# Nanobody substitutions at a cyclic nucleotide-binding domain-containing protein

An isoleucine at the end of a strand, next to a glycine-proline turn, marked the centre of the binding site on this cyclic nucleotide-binding domain-containing protein from Nitrososphaerota. The binder was a 123-residue nanobody. All structures and changes in binding described here were computed, not measured.

Target sequence: MGEIGEVMHLARSGRLIVKLSSEARPGEILVDASGKRVGKIAELIGPVKAPYASVIPMTDRTAKLVGAKVFSAGMAKPARRQRR

Starting nanobody: QVQLQESGGGLVQAGGSLRLSCAASGQGFSSLNSGWFRQAPGKEREFVALIVVSIGFAYYADSVQGRFTISRDNAETTVYLQMNSLKPEDTAVYYCAANEGAYFRSDRDFLYWGQGTQVTVSS

Structure prediction before any mutation:
Amino acid sequence: MGEIGEVMHLARSGRLIVKLSSEARPGEILVDASGKRVGKIAELIGPVKAPYASVIPMTDRTAKLVGAKVFSAGMAKPARRQRR
Amino acid sequence: QVQLQESGGGLVQAGGSLRLSCAASGQGFSSLNSGWFRQAPGKEREFVALIVVSIGFAYYADSVQGRFTISRDNAETTVYLQMNSLKPEDTAVYYCAANEGAYFRSDRDFLYWGQGTQVTVSS
Repeated sequence: MGEIGEVMHLARSGRLIVKLSSEARPGEILVDASGKRVGKIAELIGPVKAPYASVIPMTDRTAKLVGAKVFSAGMAKPARRQRR
Repeated sequence: QVQLQESGGGLVQAGGSLRLSCAASGQGFSSLNSGWFRQAPGKEREFVALIVVSIGFAYYADSVQGRFTISRDNAETTVYLQMNSLKPEDTAVYYCAANEGAYFRSDRDFLYWGQGTQVTVSS
């Protein structure tokens, strides 16, 4: 499980701002250290050498995430199942 | 077409403050990300600050973090750079720039540029 970065703060729009420590792309699903979903990367921000990600939250407890390390869950999958 | 014009440069003592303005004209500026670059004599132009319009996020170069503040007026036709605790190393021509994207490799990724305003910080 590869560390992607650290949640720096919650933007006014409701987006989580993550300082990236490794390569990431829009659409990537992020989880916390316990594997709980954090959100989905919407866009990359800043210079290529020191980027941030704007993350659409997948949790209501976004304030508790400030300072948390985040990890890649790989390709996105639906939060709700509905498969038979 | 967007046109950018900087103002507010000048001579200031170390430790002082200065506020730069960038007036935008033309269609479409309200949807662009905008920011500031600077170029000292004999050096390459370097990034200073960017404001990402879609989320209201401001990003700064490490060398100015905590000292400079980028902002944008409610009409989104003027971008400001408030520069506090100025150092001689901040001496440069400051350029306003704008682009559709917020993810960039260098100044070459920015589409719109002003002509620059000189800031000189004396010791």

Numbering is sequential along each chain, rather than following an antibody scheme. That isoleucine, target Ile45, initially lay against binder Phe57 in CDR2 and Ala102 in CDR3. CDR3 also formed backbone hydrogen bonds with target Gly46 and Val48. Each trial modified, and was compared with, the best design so far, called the template.

## CDR2 and the surrounding loops

The first trial, I55R in CDR2, was expected to reduce affinity. Binder Ile55 had lightly touched a patch including target Arg15, Ile17, Glu43 and Ile45, and the variant could not be docked reliably. A long, charged side chain may have suited this partly nonpolar patch poorly.

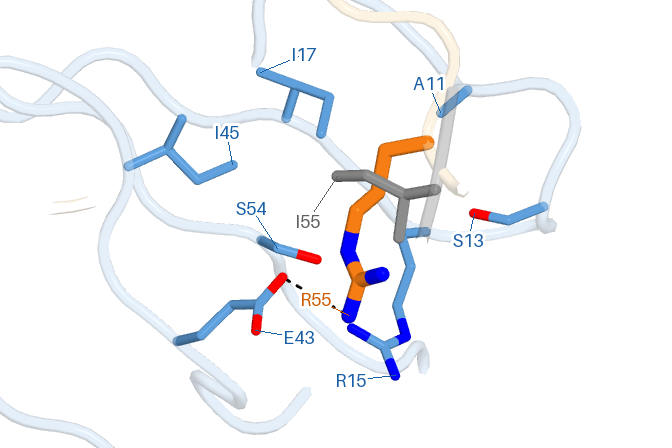
I55R near target Arg15, Ile17, Glu43 and Ile45, with the old side chain gray, the new one orange and target residues blue. Only one of the repeated predictions is pictured each time, with dashes for its possible hydrogen bonds; the description keeps to bonds found in a majority of the models.

Y59G, also in CDR2, was expected to enhance affinity and became the template. The tyrosine had rested on target Gly46, Pro47 and Tyr52 and hydrogen-bonded to the Ala50 backbone, whereas glycine made no lasting contact. However, framework Phe47 of the binder now met target Pro47, and binder Ile55 gained contact with target Ile45 and a backbone hydrogen bond to Ser13. Binder Phe57 lost target His9. Removing the ring probably let the nanobody settle differently.

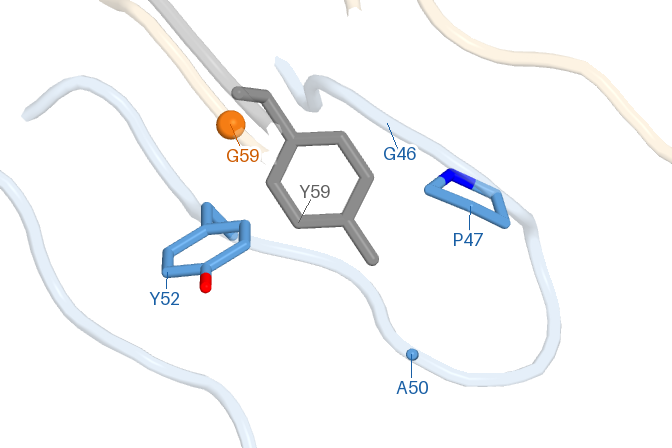
Y59G with target Gly46, Pro47, Ala50 and Tyr52.

Together, G56D in CDR2 and N99I, R105S and L111D in CDR3 were expected to reduce affinity. Binder Gly56 had grazed target Ala11, Arg105 had lain against target Val48, and the other two had no stable contacts. No reliable complex emerged, and the cause could not be isolated.

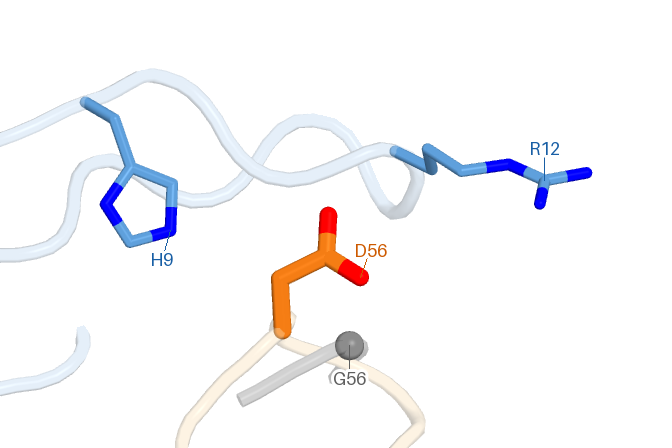
G56D near target His9 and Arg12.

## CDR2 positions 54 to 57

S54N was expected to leave affinity about the same. The serine had no persistent contact in this template, and asparagine only brushed target Ser13 and Glu43. Target Ile45 exchanged one binder partner, Ile55, for another, Ala102. The template was kept.

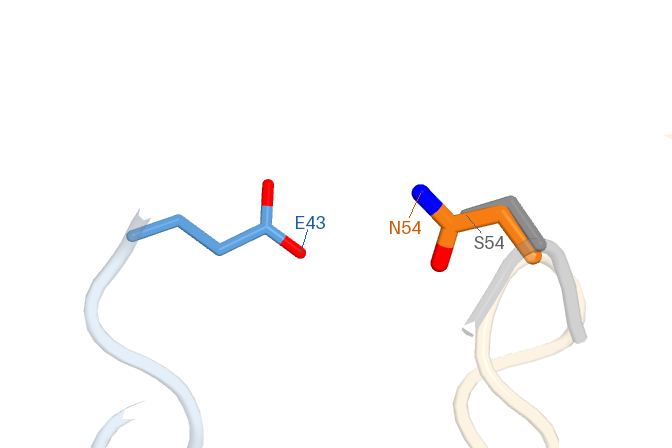
S54N beside target Glu43.

A reduction in affinity was expected from I55A. Alanine gave up the isoleucine's packing on target Ile45 and its backbone hydrogen bond to Ser13, keeping only faint contacts. Binder Val52 moved onto target Ile45, but apparently could not make up for the lost nonpolar bulk.

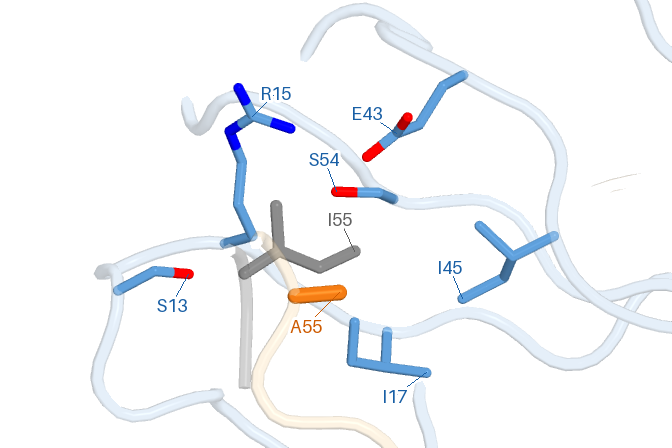
I55A among target Ser13, Arg15, Ile17 and Ile45.

With S54T, no appreciable change in affinity was expected, and the template stayed. Threonine just reached target Ser13. Like asparagine, it suggested that small polar residues were interchangeable at this marginal position.

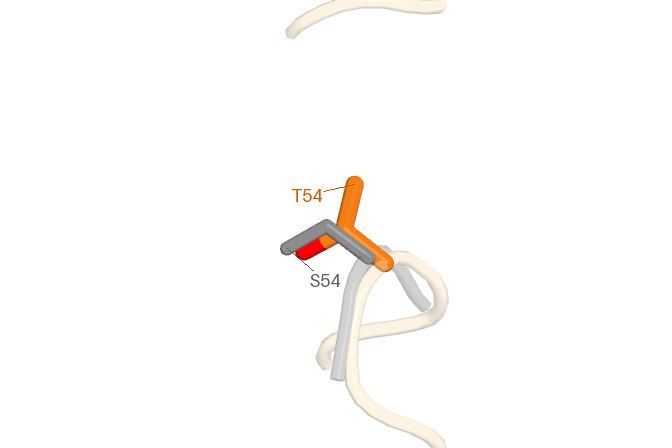
S54T, with no target residue close enough to draw.

F57G was expected to enhance affinity greatly and was carried forward. The phenylalanine had covered target Ile17, Ile45 and Tyr52, while glycine only skimmed His9, Ala11 and Ile17. Binder Ala58 gained a backbone hydrogen bond to target His9, and binder Ile55 formed a backbone-to-backbone bond with target Ser13. Binder Val52 replaced Ile55 against target Ile45. The ring had probably held the CDR2 main chain away from these partners, and glycine's flexibility may also have helped.

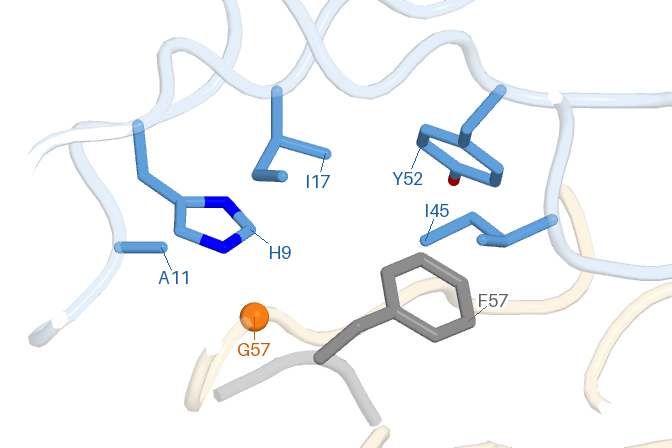
F57G with target His9, Ala11, Ile17, Ile45 and Tyr52.

## CDR1 and the base of CDR3

The CDR1 substitution S30R was expected to have little effect on affinity and was not kept. Neither side chain engaged the target, so the added charge had no evident partner.

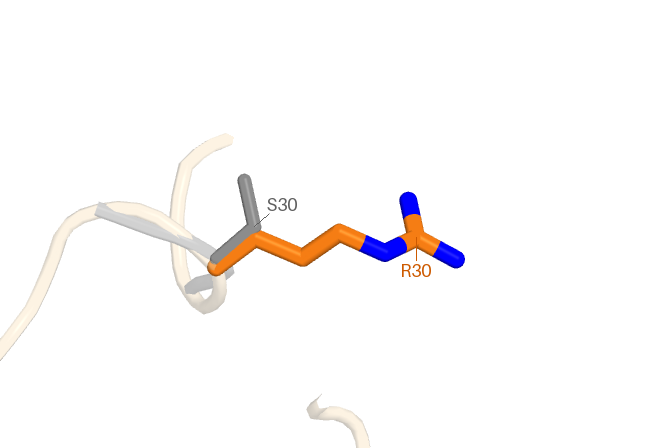
S30R, with no target residue near enough to show.

For N99I alone, affinity was expected to be essentially unchanged, and the template stood. Neither the polar nor the nonpolar residue at this CDR3 position made a stable target contact.

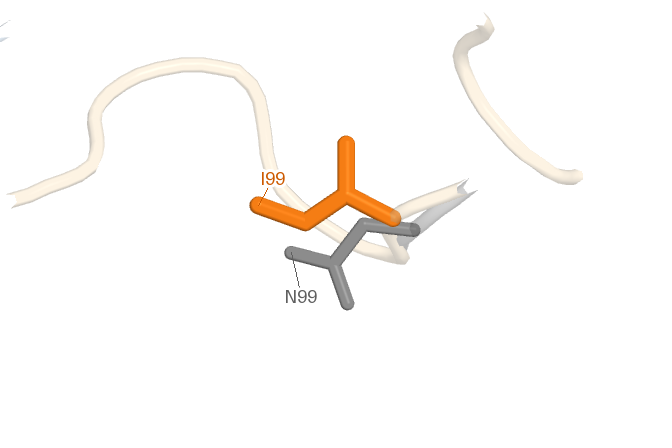
N99I, with no target residue within drawing range.

## CDR2 and CDR3 together

Combining I55D, G57Q, A102N and R105V was expected to reduce affinity sharply, and gave no dependable structure. In the template, binder Ile55 bonded to target Ser13 and leaned on Arg15, while binder Ala102 packed against target Ile45 and bonded to Gly46. Polar replacements may have disturbed these contacts, or glutamine may have crowded position 57, but no substitution could be singled out.

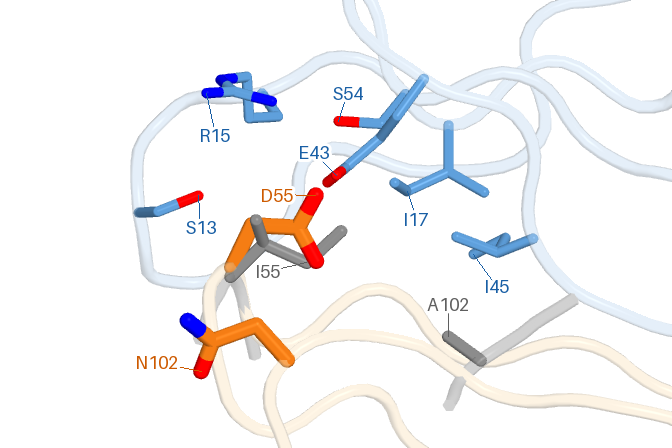
I55D and A102N laid onto the template's pose, with target Ser13, Arg15, Glu43 and Ile45.

The set A58L, G59R, Y103F and F104Y was expected to cause a large reduction in affinity. Binder Tyr103 had covered target Leu44, Ile45 and Val48, and binder Phe104 had rested on target Gly46 and Pro47. The variant could not be placed with confidence, leaving open whether the altered CDR3 hydroxyls or the larger CDR2 side chains mattered.

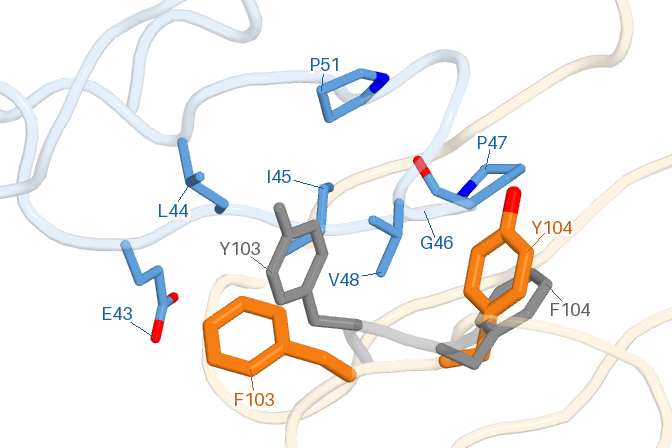
Y103F and F104Y laid onto the template's pose, with target Leu44, Ile45, Gly46, Pro47 and Val48.

I55Y, G57V, G59E and F104L were jointly expected to reduce affinity substantially. They enlarged three CDR2 residues close to the target and removed the CDR3 ring from target Pro47. Crowding was plausible, but there was no trustworthy complex in which to check it.

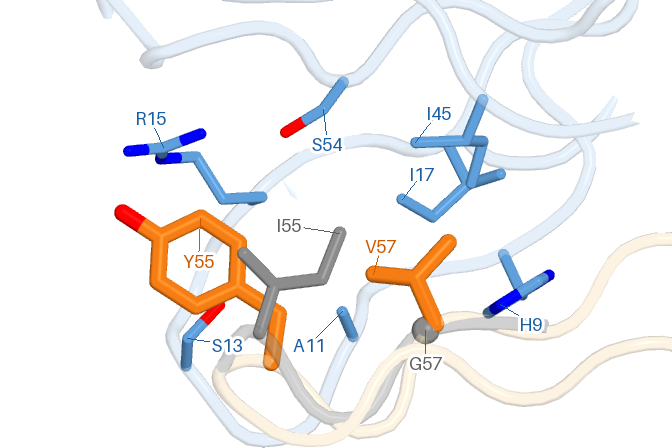
I55Y and G57V laid onto the template's pose, with target His9, Ser13, Arg15 and Ile17.

A trial of S54G, I55V, G59V and F104L was expected to reduce affinity markedly, again without a reliable structure. It trimmed the binder side chains that met target Arg15 and Pro47. Lost packing may have contributed, although the four effects were inseparable.

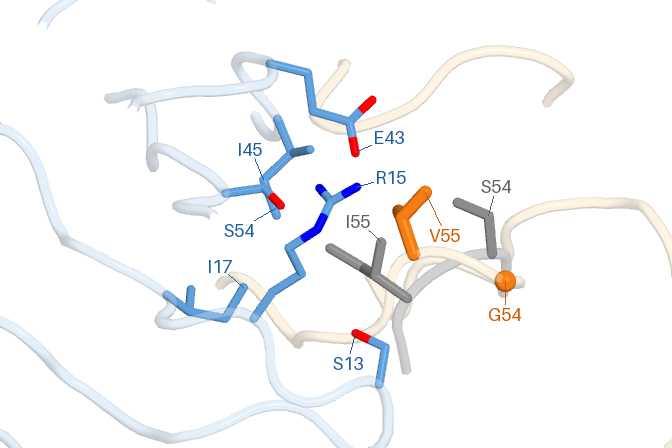
I55V and S54G laid onto the template's pose, with target Ser13, Arg15, Glu43 and Ile45.

S30R, A58H, G59V and R105S together were expected to enhance affinity, and all four entered the template. Binder His58 kept the backbone hydrogen bond to target His9 and added packing against it. Binder Val59 nestled against target Ile45 and Tyr52, where glycine had only grazed Tyr52, and binder Val52 left Ile45. Binder Gly56 gained a backbone-to-backbone bond with target Arg12. Ser105 retained just a light touch on target Val48, and Arg30 made no stable contact. The new CDR2 contacts offered the likeliest explanation, though neither CDR2 substitution was tested alone.

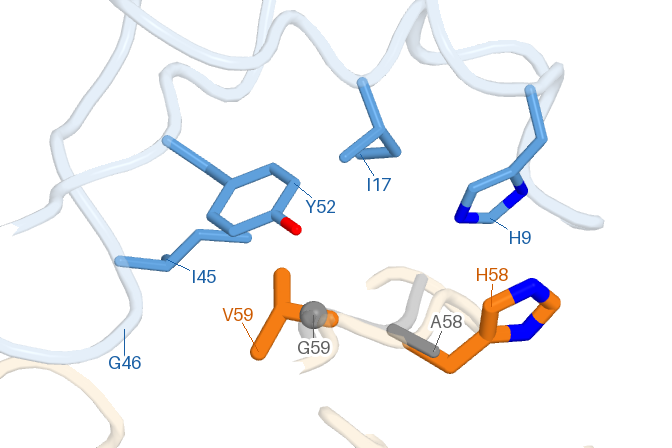
A58H and G59V with target His9, Ile17, Ile45 and Tyr52.

## The target surface from Ile45 to Tyr52

F104M in CDR3 was expected to reduce affinity. Methionine preserved the backbone bonds to target Gly46 and Val48 and the packing on Gly46 and Pro47, so the contacts did not explain the result. A flat, rigid ring may fit this turn better than a flexible chain.

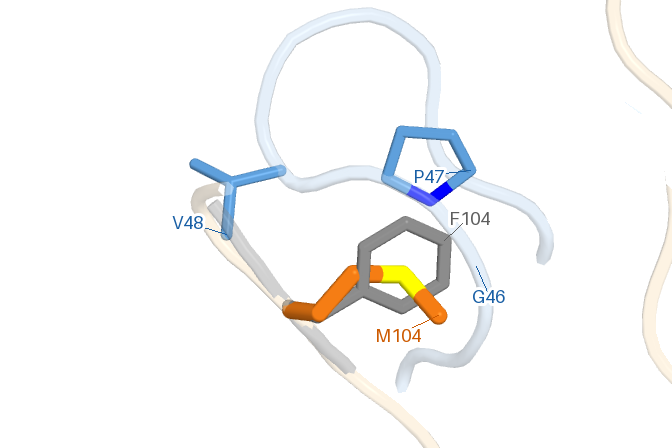
F104M against target Gly46, Pro47 and Val48.

V59F in CDR2 was expected to reduce affinity greatly. Phenylalanine reached target Ile17 as well as Ile45 and Tyr52, but binder Gln65 lost its hydrogen bond to target Tyr52 and binder Ala102 no longer packed on target Ile45. As with the original tyrosine, an aromatic ring here seemed too bulky for its surroundings.

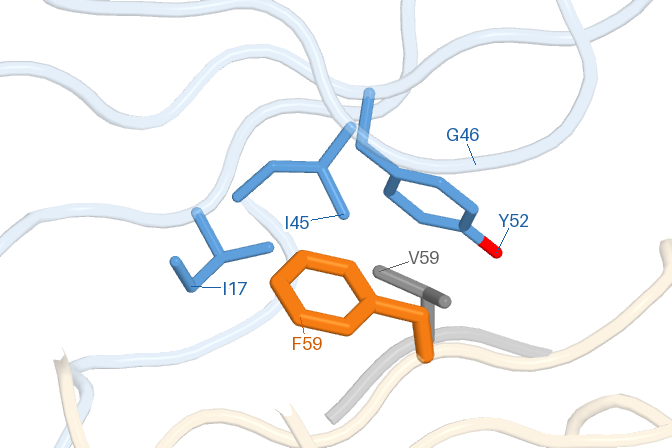
V59F with target Ile17, Ile45, Gly46 and Tyr52.

## The complete interface

The best design carried S30R, F57G, A58H, Y59V and R105S. Its interface was modelled with confidence, and its affinity was expected to be greatly enhanced over the start.

Final nanobody: QVQLQESGGGLVQAGGSLRLSCAASGQGFRSLNSGWFRQAPGKEREFVALIVVSIGGHVYADSVQGRFTISRDNAETTVYLQMNSLKPEDTAVYYCAANEGAYFSSDRDFLYWGQGTQVTVSS

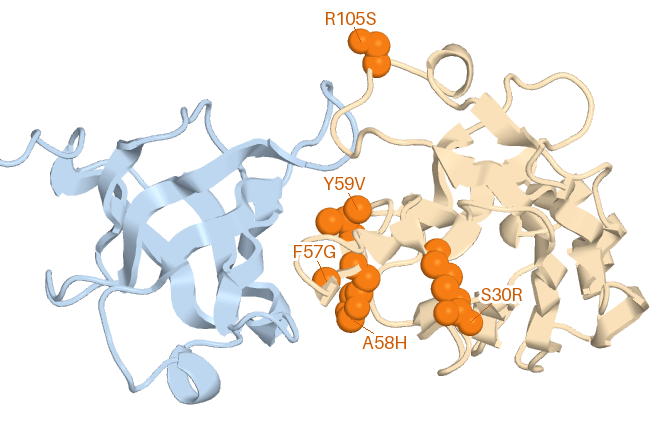
The final complex, with the target pale blue, the binder pale orange and side chains differing from the start as orange spheres.

The predictions favored a CDR2 lying close enough for its backbone to bond with target His9, Arg12 and Ser13. In the binder, this went with isoleucine at 55, glycines at 56 and 57, and, as part of a combined change, histidine at 58 and a compact valine at 59. CDR3 paired its backbone with target Gly46 and Val48, using a small Ala102 against target Ile45 and the aromatic Tyr103 and Phe104 over the adjoining strand and turn.

The binder framework completed the interface. Its Phe47 met target Pro47, Tyr60 and Gln65 hydrogen-bonded to target Tyr52, and Asp62 formed a salt bridge with target Lys19. Binder positions 30, 54 and 99 tolerated the single substitutions tried. The predictions disfavored aromatic rings at binder positions 57 and 59, arginine or alanine at 55, and methionine at 104.